# Editing a minibinder against an arthropod sulfhydryl oxidase

The target was an arthropod sulfhydryl oxidase.

Target sequence: MPGHSASDEDKPCRACSDFKTWAKKQNKVTFTSPNKQPSPRPKDCPLDKDEIGTATWGFLHSMASYYPKTPTNKQSEDMAKFFHIFAQFYPCEPCALDFQADLKKHPPRTESQDALAKWLCERHNTVNVKLGKPVFDCSKVHERWRDGWLDGSCD

Starting binder: MPYEDVLSEEAYRAILAALRAGGPAYAEARRRVEAARRRLLARGGPPSEREERALRLMRRFFGAIRAPWPQEDSLIFLVERIYHVLNQ

This is the structural model for those sequences.
Amino acid sequence: MPGHSASDEDKPCRACSDFKTWAKKQNKVTFTSPNKQPSPRPKDCPLDKDEIGTATWGFLHSMASYYPKTPTNKQSEDMAKFFHIFAQFYPCEPCALDFQADLKKHPPRTESQDALAKWLCERHNTVNVKLGKPVFDCSKVHERWRDGWLDGSCD
Amino acid sequence: MPYEDVLSEEAYRAILAALRAGGPAYAEARRRVEAARRRLLARGGPPSEREERALRLMRRFFGAIRAPWPQEDSLIFLVERIYHVLNQ
């Protein structure tokens, strides 16, 4: 799957390493003139690759955060099957092939909500590393994707 | 306590007890948060920033408790946030 920013562009990533943030900043080079910024696109346009990736991670992490804490065997089997099928149809062929290969090495852990949420976070970090993005602290998945940050900033 | 009429400490503790009991008791928790929402809206006028935050948290609570597999710890967190926001 394509990469996704682990944080809002205008604030620090609460669960990301400072070294990865520093490395990202060192790699940016801009040659743009001091022009006015272009007008934003209408919101009713097709999603580009990055927007699909962002929406996809948001959905998958939300699904994992609301997966049963103690799933039945059927639920566990169906969730694992979902990820294998999902990887075949993801609308970016290089991304889909990468995820299919990653699933073979790291099958979905569907025995509990905590196992699935952590597994998905680890897979997301594999993509983040490939894209040079910060690594997310997987102990924070419920704050990020279900409950909101403990400091109340998501209220 | 400016919002005691919206969500009293007694009602707050009753909601938490119902969430910890689980199962059919979730319906009681939901009804009490719905009543708190009605009382908040009945105060009239445009909601303050605090009231808007409480209403957003209540909307999240209703979505979460209606999920196919409601998460007790998440529901408790949301109710705790609602009470905290109303008593800041």
């Amino acid at each position: 799957m394509p990469g996704h920013s682990a944080s809002d562009e205008d604030k620090p990533c609460r669960a990301c390493s400072d070294f990865k943030t520093w490395a990202k900043k060192q790699n940016k080079v801009t040659f743009t003139s001091p022009n006015k910024q272009p007008s934003p696109r209408p919101k009713d346009c097709p999603l580009d690759k990055d927007e699909i990736g962002t929406a996809t991670w948001g959905f998958l992490h939300s699904m994992a955060s609301y997966y049963p804490k103690t799933p039945t065997n059927k639920q566990s089997e169906d969730m694992a099957k979902f990820f294998h099928i999902f990887a075949q149809f993801y609308p970016c062929e290089p991304c889909a092939l990468d995820f299919q290969a990653d699933l073979k090495k790291h099958p979905p852990r569907t025995e509990s909500q905590d196992a699935l949420a952590k597994w998905l976070c680890e897979r997301h970090n594999t993509v983040n590393v490939k894209l040079g993005k910060p690594v997310f602290d997987c102990s924070k998945v419920h704050e990020r994707w279900r409950d909101g940050w403990l400091d109340g900033s998501c209220d | 306590m400016p919002y005691e009429d919206v969500l009293s400490e007694e009602a707050y503790r009753a909601i938490l007890a119902a969430l910890r009991a689980g199962g059919p008791a979730y319906a009681e928790a939901r009804r009490r948060v719905e009543a708190a929402r009605r009382r908040l809206l009945a105060r009239g006028g445009p909601p303050s920033e605090r009231e808007e935050r409480a209403l957003r948290l209540m909307r999240r609570f209703f979505g979460a408790i209606r999920a196919p597999w409601p998460q007790e710890d998440s529901l408790i967190f949301l109710v705790e946030r609602i009470y905290h926001v109303l008593n800041q």

Nothing here was measured: all structures and outcomes were computed.

## Step 1: p.Arg56Glu/p.Arg81Pro

This pair was predicted to compromise affinity severely. Binder Arg56, in helix 3, had hydrogen-bonded to the backbone of target Asp155, while Arg81, in helix 4, had formed a salt bridge with that residue. The variant could not be placed reliably. Glutamate probably faced charge repulsion, and proline may also have distorted the helix.

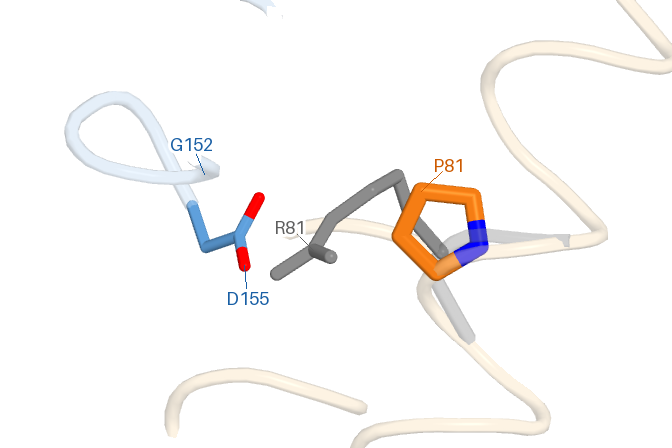
The p.Arg81Pro edit laid onto the earlier pose near target Gly152 and Asp155, with the old side chain gray, the new one orange and target residues blue. These views use one predicted model apiece and draw its polar contacts as dashes; some don't hold up in repeat predictions, and the text doesn't count them.

## Step 2: p.Gly44Asn/p.Gln71Ser

With these edits, the modelled interaction was badly undermined. The binder's loop residue Gln71 had rested against target Lys69 and Arg146 and hydrogen-bonded to Gln113, whereas Gly44, in another loop, had no lasting contact. No dependable pose remained. Serine may have been too short to reach Gln113, though losing a flexible glycine could also have mattered.

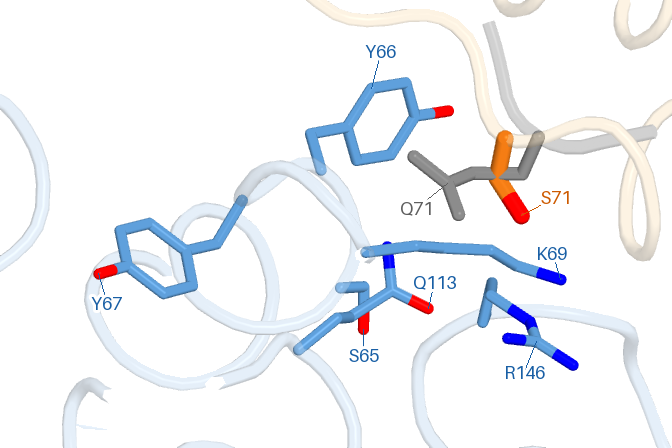
The p.Gln71Ser edit near target Lys69, Gln113 and Arg146.

## Step 3: p.Arg60His/p.Gln71Met/p.Arg81Asn

This form was predicted to grip the target far less tightly, and its placement was uncertain. Binder Arg60, in helix 3, had hydrogen-bonded to the backbone of target Asp147 and Cys154. Histidine probably lacked that reach, methionine could not replace the amide's bond to target Gln113, and neutral asparagine could not form the Asp155 salt bridge.

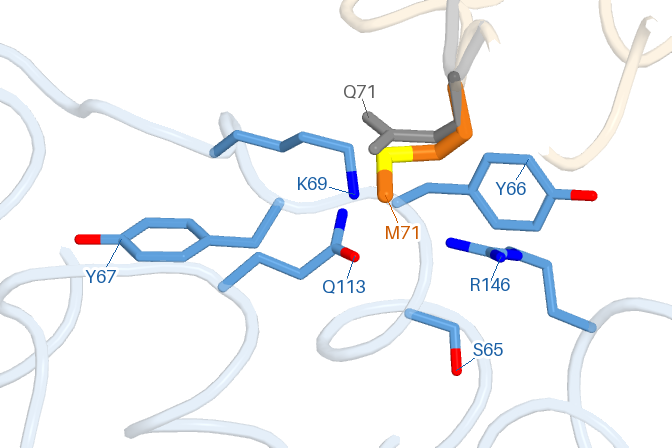
The p.Gln71Met edit laid onto the earlier pose near target Lys69, Gln113 and Arg146.

## Step 4: p.Leu57Met/p.Asp73Lys/p.Phe77Val

My guess from the prediction was that these edits greatly weakened binding. Binder Leu57, in helix 3, had leaned on target Asp155. In helix 4, Asp73 had formed salt bridges with target Lys69 and Arg146, and Phe77 had covered Asp147 and Leu150. The new arrangement was unresolved, but lysine plausibly repelled the basic pair, while valine offered less packing surface.

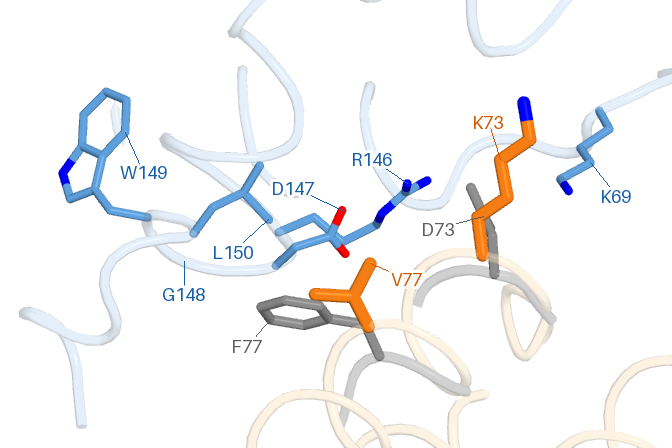
The p.Phe77Val/p.Asp73Lys edits with target Lys69, Arg146, Asp147 and Leu150.

## Step 5: p.Gln71Leu/p.Arg81His

Modeling suggested that the binder lost much of its affinity with these edits, and it found no settled position. Leucine removed the amide that had bonded to target Gln113. Histidine, short and mostly neutral, was probably a poor substitute for arginine opposite target Asp155.

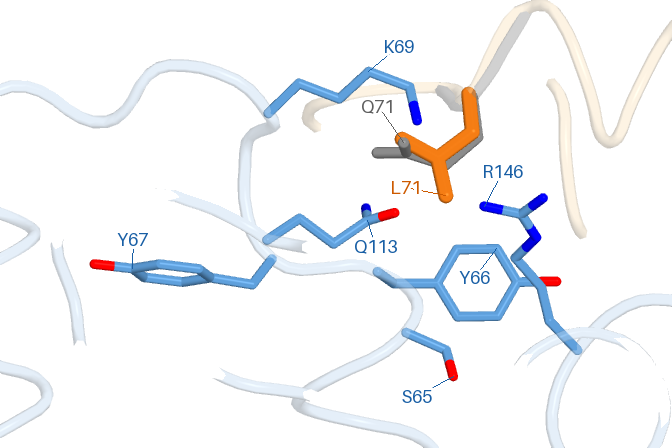
The p.Gln71Leu edit laid onto the earlier pose near target Lys69, Gln113 and Arg146.

## Step 6: p.Arg53Phe/p.Ala64Gly/p.Gln71Glu

With these engineered in, the target was expected to find the binder a much looser partner. Binder Arg53 and Ala64, both in helix 3, had only grazed target Asp155 and Tyr66, respectively. Glutamate might have seemed suited to target Lys69 and Arg146, but it lacked glutamine's side-chain hydrogen-bond donor. The other edits removed a positive charge and may have loosened the helix. With no trustworthy pose, the cause stayed open.

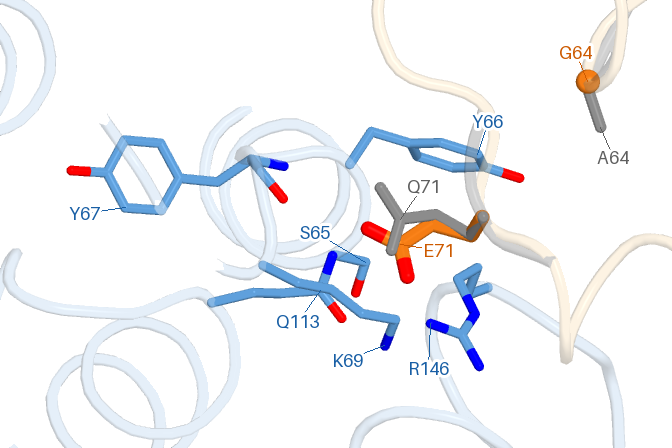
The p.Gln71Glu/p.Ala64Gly edits laid onto the earlier pose near target Tyr66, Lys69, Gln113 and Arg146.

## Step 7: p.Ala64His/p.Gln71Lys

This pair sharply compromised predicted affinity and left the binder's position unclear. Lysine presumably put positive charge beside target Lys69 and Arg146. Histidine may have crowded target Tyr66, which alanine had merely brushed.

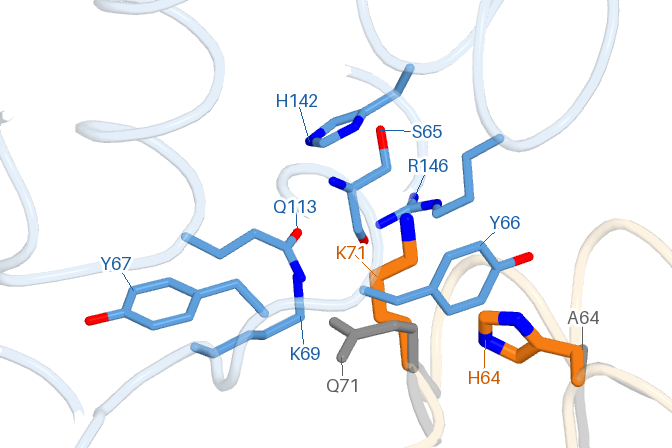
The p.Gln71Lys/p.Ala64His edits laid onto the earlier pose near target Tyr66, Lys69, Gln113 and Arg146.

## Step 8: p.Arg56Lys/p.Gln71Met/p.Phe77Lys

These edits heavily undermined the computed interaction, leaving no credible docking. Lys56 kept the charge but perhaps not the geometry for bonding to the target Asp155 backbone. Met71 again removed the amide facing target Gln113, and Lys77 put a charged chain where an aromatic ring had met target Leu150.

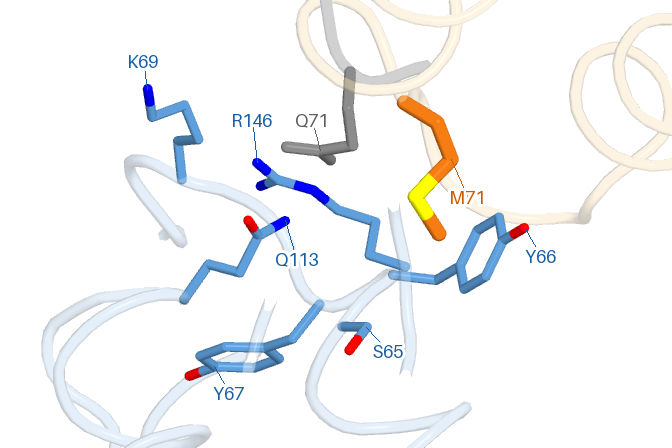
The p.Gln71Met edit beside target Tyr66, Lys69, Gln113 and Arg146.

## Step 9: p.Leu57Met/p.Arg60Met

This form was expected to hold the target far less tightly, and no reliable complex emerged. Swapping leucine for methionine beside target Asp155 was chemically mild. I suspected position 60 more, since methionine could not donate arginine's hydrogen bonds to the backbone of target Asp147 and Cys154. The starting design remained the running best.

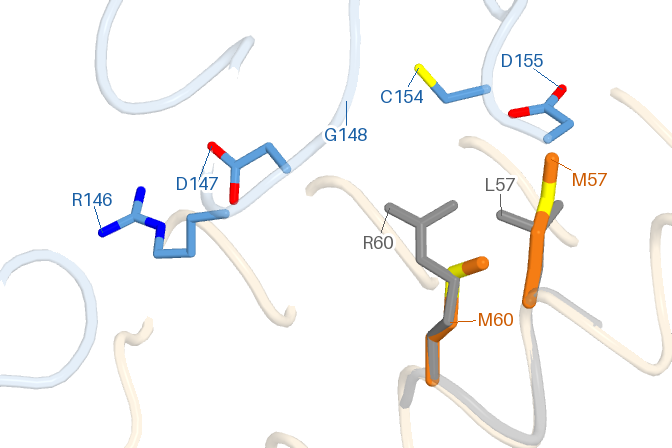
The p.Arg60Met/p.Leu57Met edits laid onto the earlier pose near target Asp147, Cys154 and Asp155.

## Step 10: p.Gln71Asn/p.Val79Ala

My reading of the prediction was that this pair strengthened binding, and it became the running best. Binder Asn71 kept the hydrogen bond to target Gln113 but gave up the packing against Lys69 and Arg146. Binder Asp73 also lost its salt bridge to Arg146. Position 79, in helix 4, had no lasting contact before or after.

A neutral amide may have suited position 71, since every other replacement had lacked one. Still, the contacts did not explain the gain, and neither edit was tested alone.

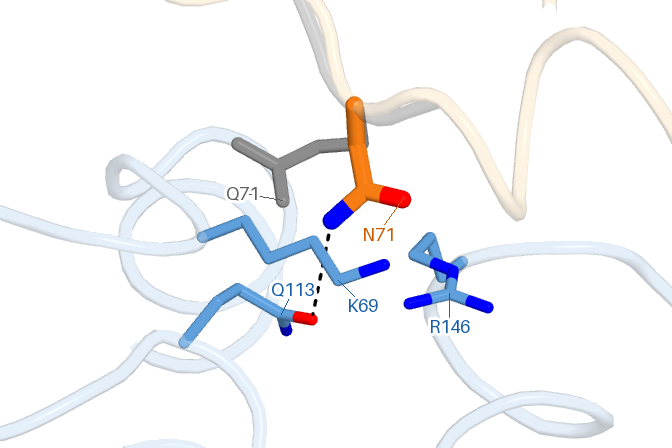
The p.Gln71Asn edit, with the old binder laid onto the new pose, near target Lys69, Gln113 and Arg146.

## Step 11: p.Asn71Asp/p.Asp73Tyr/p.Arg81Asp

Modeling suggested a large loss of affinity against the new running best, with no convincing pose. Asp71 lacked the amide that had bonded to target Gln113, Tyr73 could not keep the salt bridge to Lys69, and Asp81 probably repelled its predecessor's partner, Asp155.

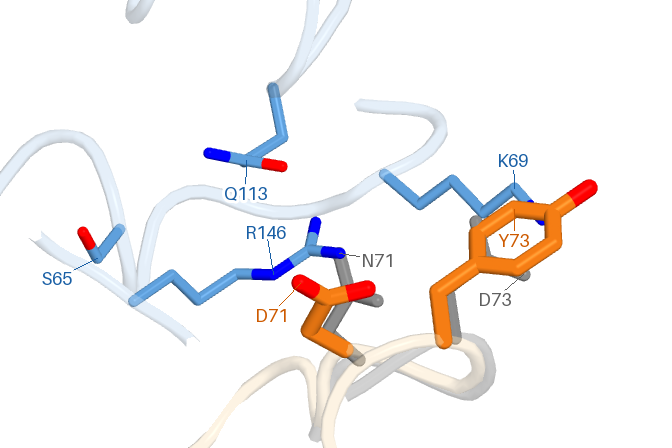
The p.Asp73Tyr/p.Asn71Asp edits laid onto the earlier pose near target Lys69, Gln113 and Arg146.

## Step 12: p.Arg60Gly/p.Arg66Phe

Given these edits, the target was predicted to find the binder a far looser partner, of uncertain placement. Glycine removed the side chain that bonded to the target Asp147 backbone and may have destabilized helix 3. Binder Arg66, in the same helix, had made no persistent contact, so suspicion again fell on position 60.

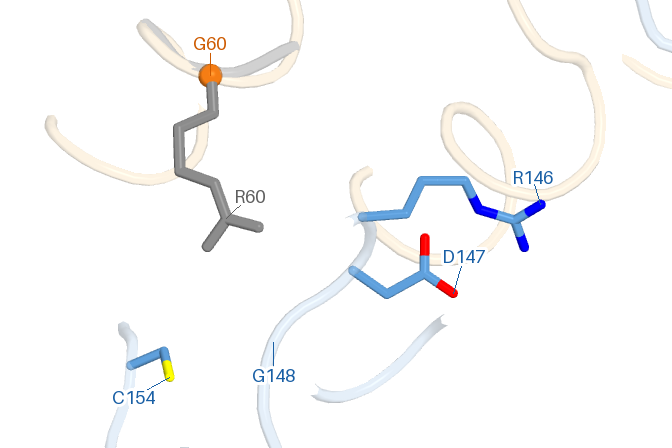
The p.Arg60Gly edit laid onto the earlier pose near target Asp147 and Cys154.

## Step 13: p.Ala11Glu/p.Ser74His/p.Glu80Arg

These edits boosted predicted affinity and were carried forward. Binder Ser74, in helix 4, had touched target Arg146 and hydrogen-bonded to Asp147. His74 instead bonded to the Arg146 backbone and lay against both residues, so its ring plausibly filled more space while staying polar.

Positions 11, in helix 1, and 80, in helix 4, had no lasting contact in either form. They could still have contributed through charge or folding, so histidine could not take sole credit.

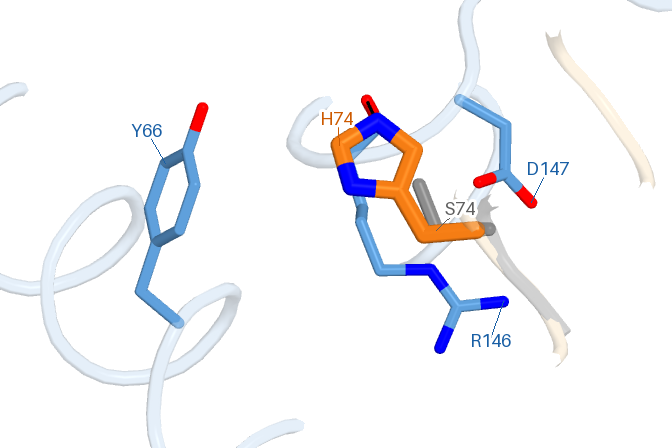
The p.Ser74His edit with target Tyr66, Arg146 and Asp147.

## Step 14: p.Phe77Met/p.Val85Glu

Due to this pair, the modelled interaction was greatly undermined. Binder Met77 still touched target Asp147 but lost Leu150, and Glu85, in helix 4, lost valine's faint contact with Asp155. Binder Arg60 gained a salt bridge to Asp155 as Arg53 lost the one it had by then formed, and Arg81 gained bonds to the backbone of target Asp147 and Gly148.

The new polar contacts apparently did not compensate for losing the ring against Leu150, for adding an acid near Asp155, or for both.

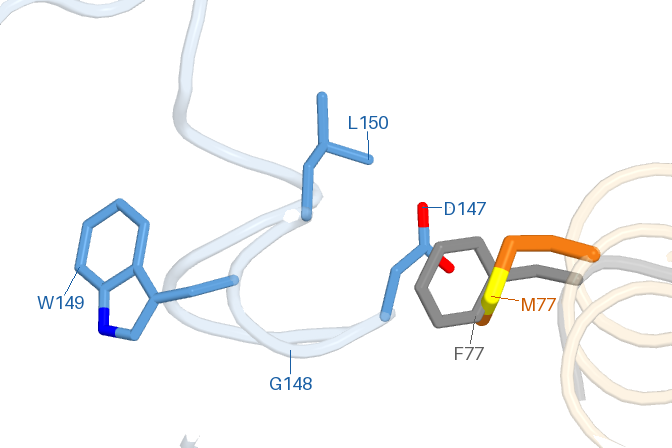
The p.Phe77Met edit with target Asp147, Gly148, Trp149 and Leu150.

## Step 15: p.Met1Asn/p.Ala25Gly

This form was predicted to grip the target more tightly and became the running best. Neither the binder's N-terminal residue nor position 25, in helix 2, made steady contact before or after, so the contacts offered no explanation.

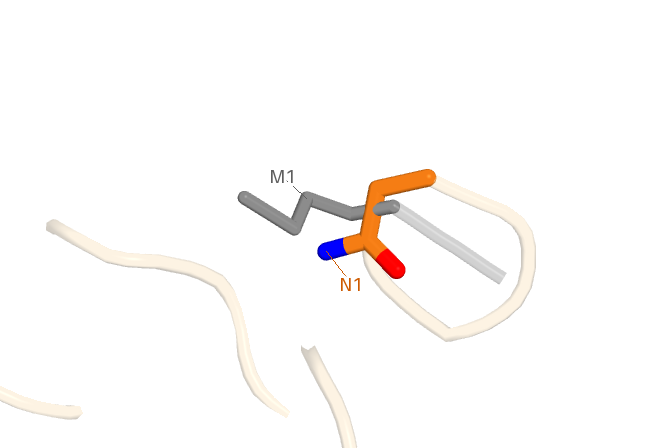
The p.Met1Asn edit, with no target residue close enough to draw.

## The final design

The overall best carried p.Met1Asn/p.Ala11Glu/p.Ala25Gly/p.Gln71Asn/p.Ser74His/p.Val79Ala/p.Glu80Arg. It was predicted to bind far better than the start, with a confidently modelled interface.

Final binder: NPYEDVLSEEEYRAILAALRAGGPGYAEARRRVEAARRRLLARGGPPSEREERALRLMRRFFGAIRAPWPNEDHLIFLARRIYHVLNQ

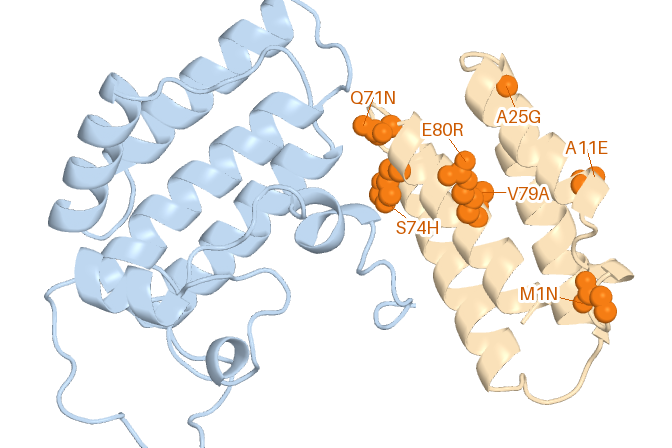
The whole final complex, with the target pale blue, the binder pale orange and side chains that differ from the start as orange spheres.

## What the predictions favored

Because edits always came in groups, these preferences were inferences. The predictions favored binder arginines at 53, 56, 60 and 81, supplying salt bridges and backbone hydrogen bonds around target Asp147 and Asp155. Binder Asp73 provided the complementary acid for target Lys69.

For packing, they favored aromatic Phe77 against target Asp147 and Leu150, and polar His74 against Tyr66, Arg146 and Asp147. Binder Leu57 lay against target Asp155, while Ala67 and Trp69, never edited, met Tyr66 and Pro68. Position 71 fared best with a neutral amide, although Asn71 was not among the final interface contacts.

The predictions argued against acids near target Asp155, positive charges facing Lys69 and Arg146, and removing the interface arginines or the ring at binder position 77.